# Tuning a helical minibinder against a Knr4/Smi1-like protein

The starting design is a 76-residue minibinder that lays its fourth helix across a Knr4/Smi1-like domain-containing protein from Erysipelotrichaceae. All the structures and outcomes here are computed, and none is measured at the bench.

Target sequence: MLNELKEIEMLYMQGQKRYDEVELHPKIMQFYLKEAPVSDIEYQDVKDLMGFAFPKDLEEFYTYKNGSSSLEVVVTSKDRRYRILPLAAIIELKMYFQNKEEKNVSGKGYANIEQPNWIAFGASEDGSFLLLDTTTNDILEYQFGEQVTVEKIADNLTQLFVQTIPKLKELL

Starting binder: SAEEKVKKRLEKVIKNDPSEDVRELAQKILDKLNKGEIDLEEALAMLDENFRKFYGLSGMAINLMWFVRDQLIASQ

Predicted structure:
């Protein structure tokens, strides 16, 4: 996975094109490069709160970097772009989706998102999520819209990065 | 400009976000920016104040906050 992620980072550093409404700016890239990995203490706290160990693919990413809040390191076949959430945000979303009072306040946005085996770890500007299914290790795309759809898009996070590279070469 | 890009993103959130609370906050920020009552740092502070709600309300709100931060970083 790390080789693929480093290639994605290189594509952004070499990119000459603007895409989306965010310029690829050297300062944004420098901010991304300085983001630290999750500490062992933070990671243990998550395991204790979640009641299970993080899937190995997610663990490998967070050992490298605590999310990618400044860089869209995933692009799907539908050209939807995702940032990977920091670990704290994953926990907050999991707790929120399981709290029926919070869901009643927030309205009708996310049908069936509260599945116990789903971890939301990526988010797009249109409200869609990347999910990991803890029972299969599948990567799912939870597509927000008038009709919610959920689709398996990869067998693991590494494969998701492999699929992203050619998309980024076209976009950057 | 960075402010113009933030205003355009706010308009998308106002139109499309599933949460009334998020849409109302986005409209409030857009109105204040249009009137010159706040700058991007203050807009980000308003978003950050509601951080718990954004994580619990939509992925679109999470991305809005990060987008505004990125525009601030890029603008110096």

Along that helix, the binder's G59 and N63 hydrogen-bond to the target around Y110, A123 and S124. Its W66 lies against the target's L85 and P86, its D70 forms a salt bridge with the target's R83, and its I73 meets the target's K27, I28 and F31. From helix 1, the binder's R9 reaches the target's E125. Each mutant is built on the best design so far, the parent, and compared with it.

## 1. N16I and M60T

Against the parent, N16I with M60T gives looser predicted binding. Binder position 16 only grazes the target's F144, and isoleucine adds marginal touches to E125 and D126. At binder position 60, methionine rests on the target's D126, whereas threonine hydrogen-bonds to the backbone of G127. That may be a poor exchange, but either substitution could be responsible. Both are dropped.

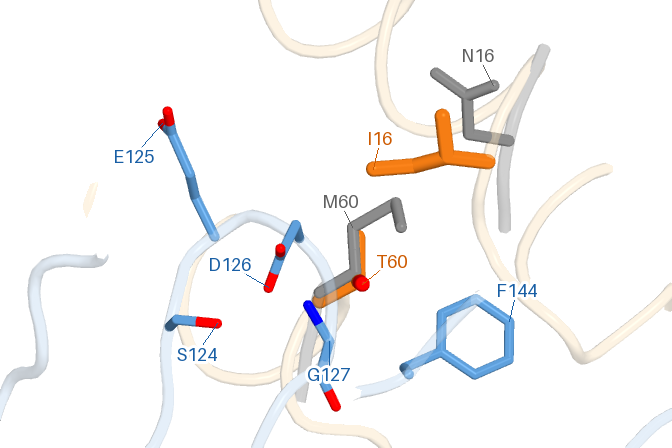
M60T and N16I near the target's E125, D126, G127 and F144, with old side chains gray, new ones orange and target residues blue. The close-ups each come from a single predicted structure, whose polar contacts are dashed; the text goes by what most predictions agree on, which may be fewer bonds.

## 2. R9Y and Y55F

When R9Y and Y55F are modeled, the complex is greatly destabilized, and no reliable pose emerges. Tyrosine cannot reproduce the salt bridge from the binder's R9 to the target's E125. Phenylalanine removes the hydroxyl from the binder's Y55, which sits against the target's A89 and E92. I suspect the lost charge, though the two are not separated. The parent stands.

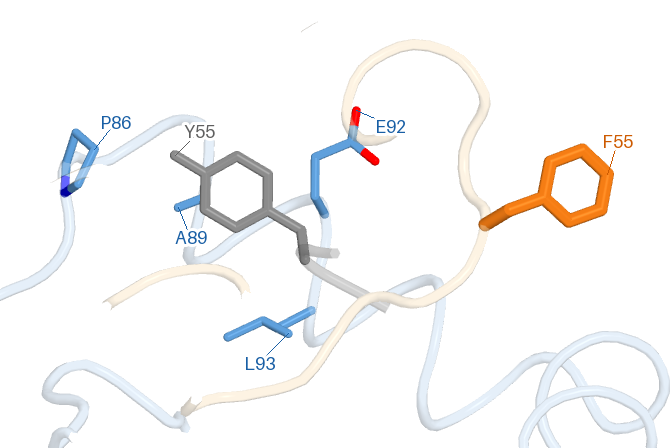
Y55F laid onto the parent's pose, beside the target's P86, A89, E92 and L93.

## 3. R52F, D70N and I73V

In this model, R52F, D70N and I73V leave the binder far worse at binding, with its placement uncertain. The binder's R52 only brushes the target's E92, so the other two look likelier causes. Asparagine lacks the charge that pairs with the target's R83, and valine offers less surface to its K27, I28 and F31. None is kept.

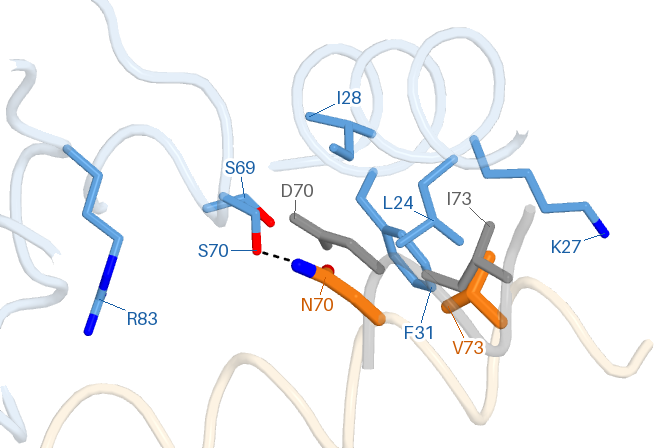
D70N and I73V with the target's K27, I28, F31 and R83.

## 4. N63R

For N63R, the prediction is sharply reduced binding. The parent's asparagine hydrogen-bonds to the backbone of the target's A123 and S124. The mutant has no trustworthy pose, but arginine is probably too long here, and it would bring positive charge near the target's R83. Asparagine stays.

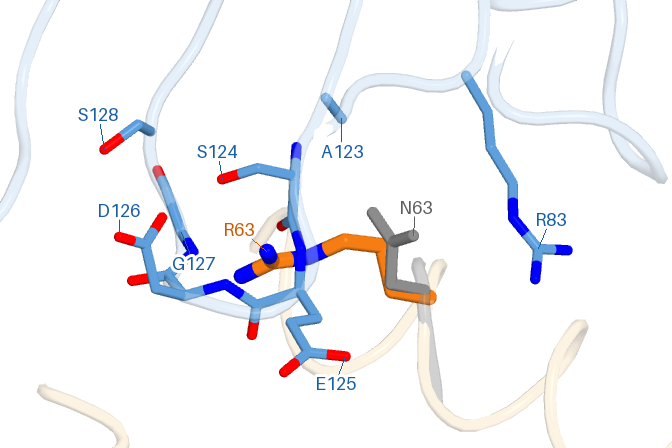
N63R laid onto the parent's pose, among the target's R83, A123, S124 and E125.

## 5. R9K

R9K gives predicted binding about equivalent to the parent's. Lysine preserves both the packing and the salt bridge with the target's E125, suggesting that either long cation will serve. Elsewhere, the binder's F51 picks up the target's A89 and E92, and its M60 picks up F144, while its Y55 leaves A89. With no net gain, arginine is retained.

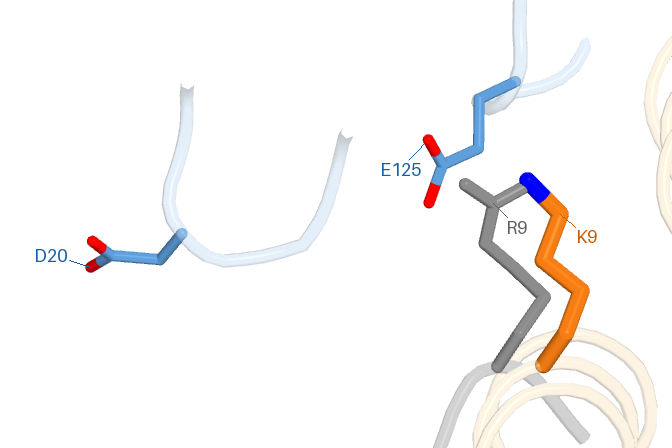
R9K with the target's D20 and E125.

## 6. L57Y

With L57Y modeled, the complex is essentially unaffected. Leucine and tyrosine both lie against the target's Y96, so this binder loop position apparently has room for a ring but earns nothing from it. The parent is unchanged.

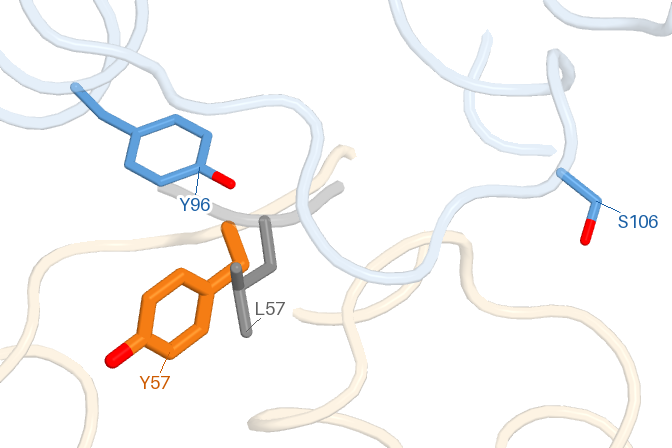
L57Y beside the target's Y96 and S106.

## 7. G56D, D70M and Q76D

Together, G56D, D70M and Q76D appear to make the modeled binder much worse at binding, and it finds no dependable pose. The binder's G56 is only just in touch with the target's L93 and Y96, as is its Q76 with K27. Methionine at 70 again removes the charge facing the target's R83, a plausible cause, though losing a loop glycine could also hurt. All are discarded.

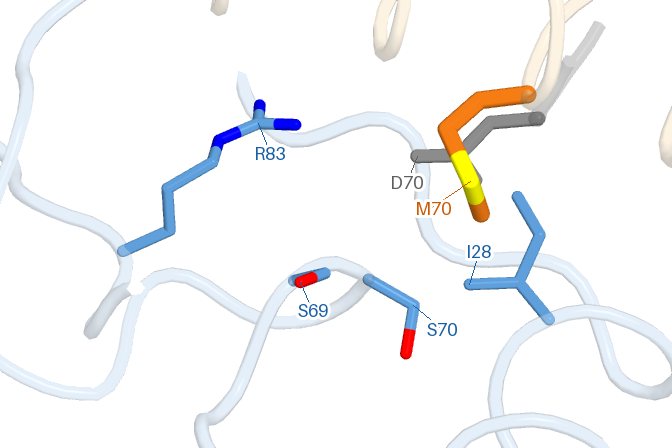
D70M with the target's I28, S69, S70 and R83.

## 8. A74R

The predicted effect of A74R is a large loss of binding. The binder's alanine sits against the target's H25, and a long, charged side chain may not fit there. Without a credible pose for the mutant, that remains an inference. Alanine stays.

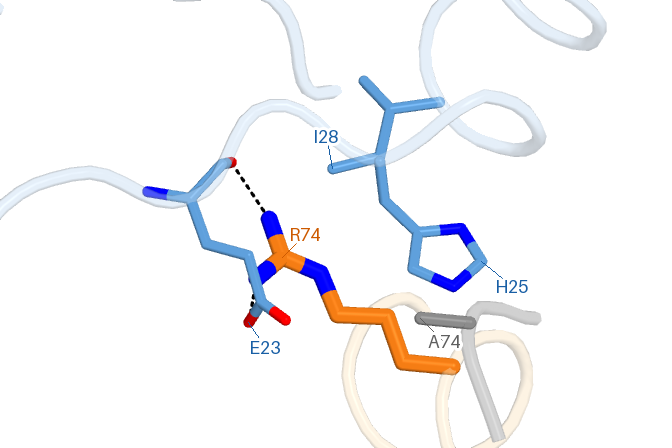
A74R near the target's E23, H25 and I28.

## 9. M60I

Compared with the parent, M60I produces weaker predicted binding and an uncertain pose. The binder's methionine lies along the target's D126. Isoleucine, like the earlier threonine, branches at the beta carbon, which may suit both the helix and this contact less well than a flexible, unbranched chain. Methionine is kept.

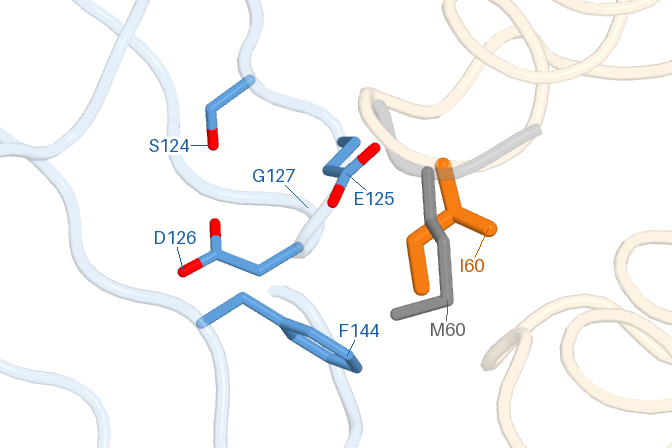
M60I near the target's E125, D126, G127 and F144.

## 10. G59A

Modeling G59A stabilizes the complex. The backbone hydrogen bond to the target's Y110 survives, and the new methyl nestles against its A123, G127 and F129. The binder's M60 also gains the target's G127, while its Y55 loses A89. The methyl seems to fill a small hollow, and alanine favors a helix more than glycine does. This mutant becomes the parent.

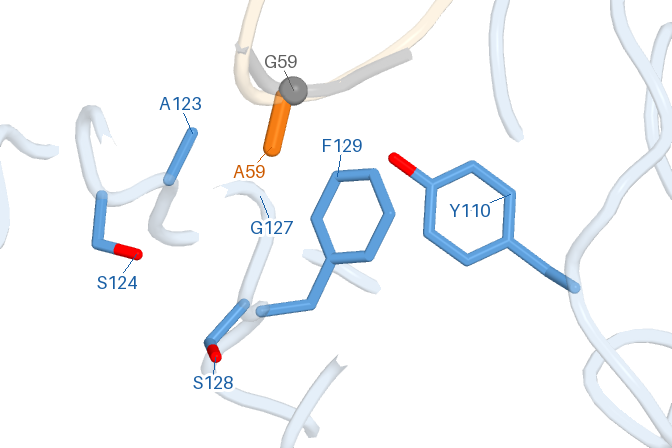
G59A among the target's Y110, A123, G127 and F129.

## 11. W66F and Q71L

In the model, W66F with Q71L makes the binder far better at binding. The smaller ring keeps the target's S69, R83 and P86 but gives up L85. Leucine, like glutamine, touches the target's V22, and is a more natural partner for a valine. The binder's F54 gains the target's M95 and Y96, and its D70 gains S70, while its N63 loses the hydrogen bond to S124. The helix may be settling better, but neither substitution can be credited alone. Both are carried forward.

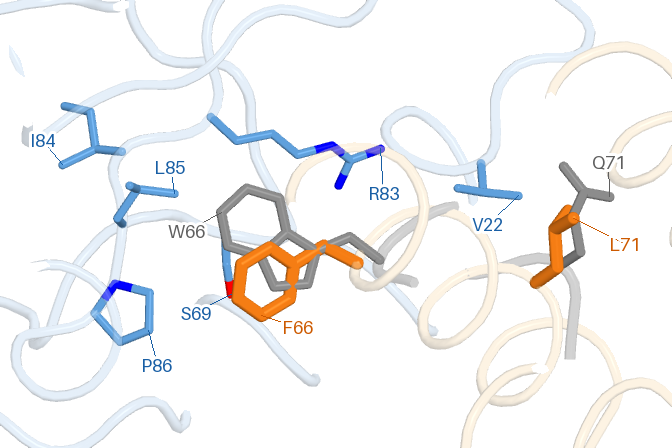
W66F and Q71L with the target's V22, S69, R83, L85 and P86.

## 12. A59Y

For A59Y, predicted binding falls steeply, and no convincing pose remains. The hollow formed by the target's A123, G127 and F129 accepts a methyl but presumably cannot hold a phenol ring. The parent keeps alanine.

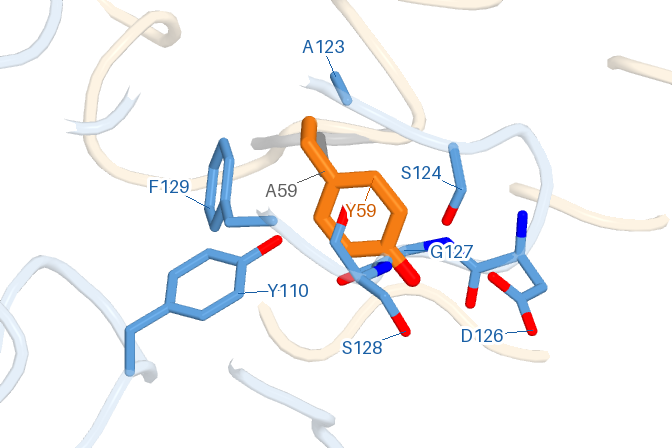
A59Y laid onto the parent's pose, against the target's Y110, A123, G127 and F129.

## 13. M60V, I73V and A74Y

Relative to the parent, M60V, I73V and A74Y give much looser predicted binding, with no settled placement. Each echoes an earlier suspect: beta branching by the target's D126 and G127, less bulk against its I28 and F31, and a large side chain facing its H25. Their shares cannot be separated, and none is adopted.

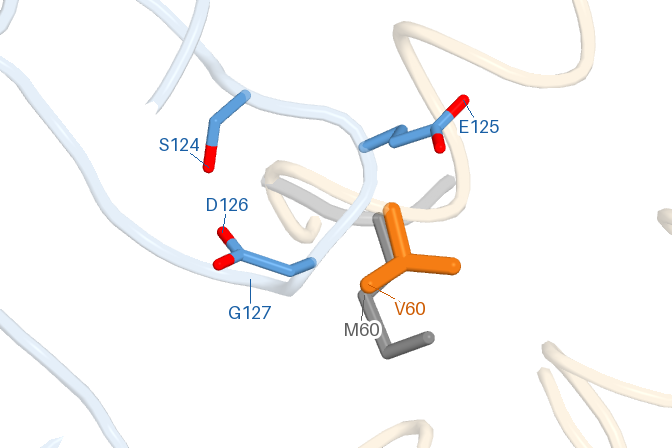
M60V beside the target's S124, E125, D126 and G127.

## 14. F67V

When F67V is modeled, the complex is destabilized. Both side chains make only glancing contact with the target's R83, so the contacts do not explain the loss. Valine may support the binder's helix less well. Phenylalanine stays.

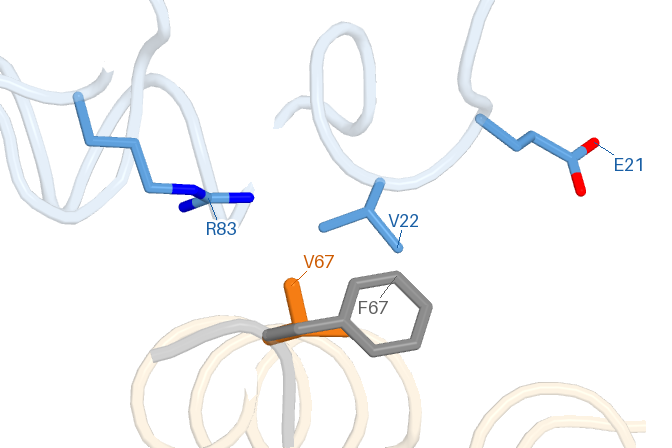
F67V near the target's E21, V22 and R83.

## 15. F54E, N63H and F66Y

F54E, N63H and F66Y appear to leave the modeled binder better at binding. Histidine trades the hydrogen bond to the target's A123 backbone for one to E72, and adds contact with R83 while keeping S124 and E125. Tyrosine retains the target's S69, R83 and P86. Glutamate still touches the target's E92 and Y96, but loses M95 and puts like charges close together. Histidine is the tempting explanation, though it is never tested alone. All three enter the parent.

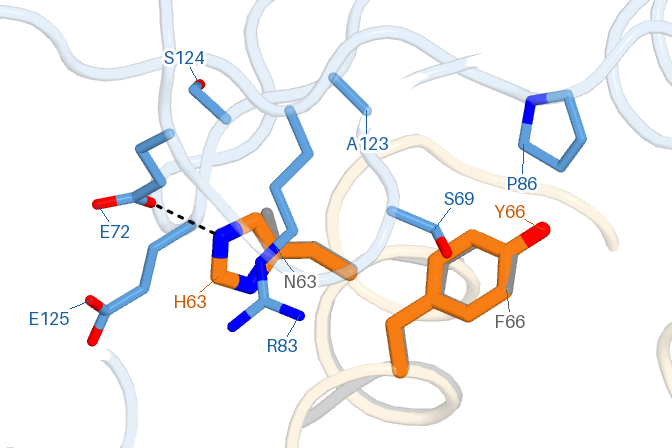
N63H and F66Y with the target's S69, E72, R83, P86, S124 and E125.

## 16. F51Y

The prediction for F51Y is reduced binding. Tyrosine keeps phenylalanine's contacts with the target's A89 and E92 and adds hydrogen bonds to the backbone of A88 and A89, so the contacts alone do not account for the result. Burying the hydroxyl may cost more than those bonds repay. Phenylalanine is retained.

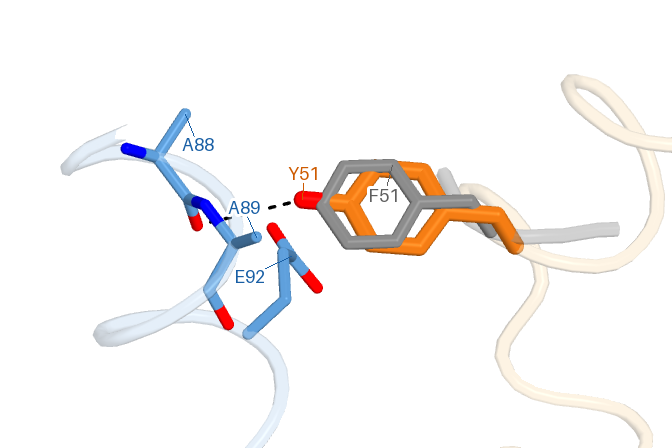
F51Y against the target's A88, A89 and E92.

## The final design

The best design is mutant 15, which differs from the start by F54E, G59A, N63H, W66Y and Q71L. It is predicted to bind far better than the start, with a confidently modeled interface.

Final binder: SAEEKVKKRLEKVIKNDPSEDVRELAQKILDKLNKGEIDLEEALAMLDENFRKEYGLSAMAIHLMYFVRDLLIASQ

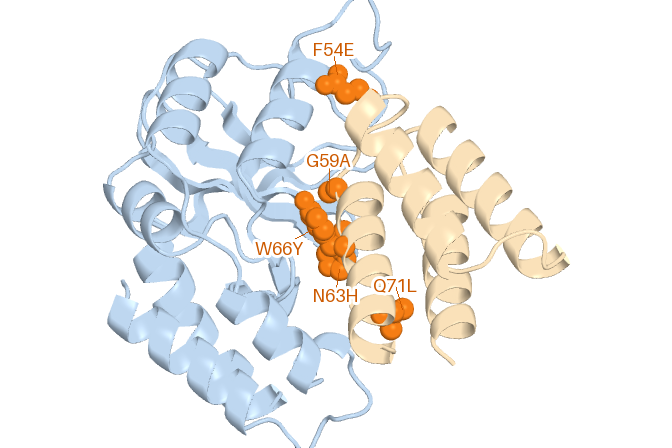
The whole final complex, with the target pale blue, the binder pale orange and side chains that differ from the start as orange spheres.

## What this target wants

The predictions favor a closely fitted fourth helix. The clearest preferences are alanine at binder position 59, against the target's A123, G127 and F129, and methionine at 60, along its D126. Combined substitutions also support histidine at 63 facing the target's E72, phenylalanine or tyrosine at 66 over its P86, and leucine at 71 against its V22.

The models also favor keeping the binder's F51, F67 and A74. Less directly, they support its I73 against the target's I28 and F31, its D70 opposite the target's R83, and arginine or lysine at position 9 opposite the target's E125. Binder position 57 accepts leucine or tyrosine on the target's Y96.

They disfavor a large ring at binder position 59, beta branching at 60, arginine at 63, bulk at 74, valine at 67 and tyrosine at 51. Every mutant that removes either salt bridge is also predicted to fare badly, though each carries other substitutions too.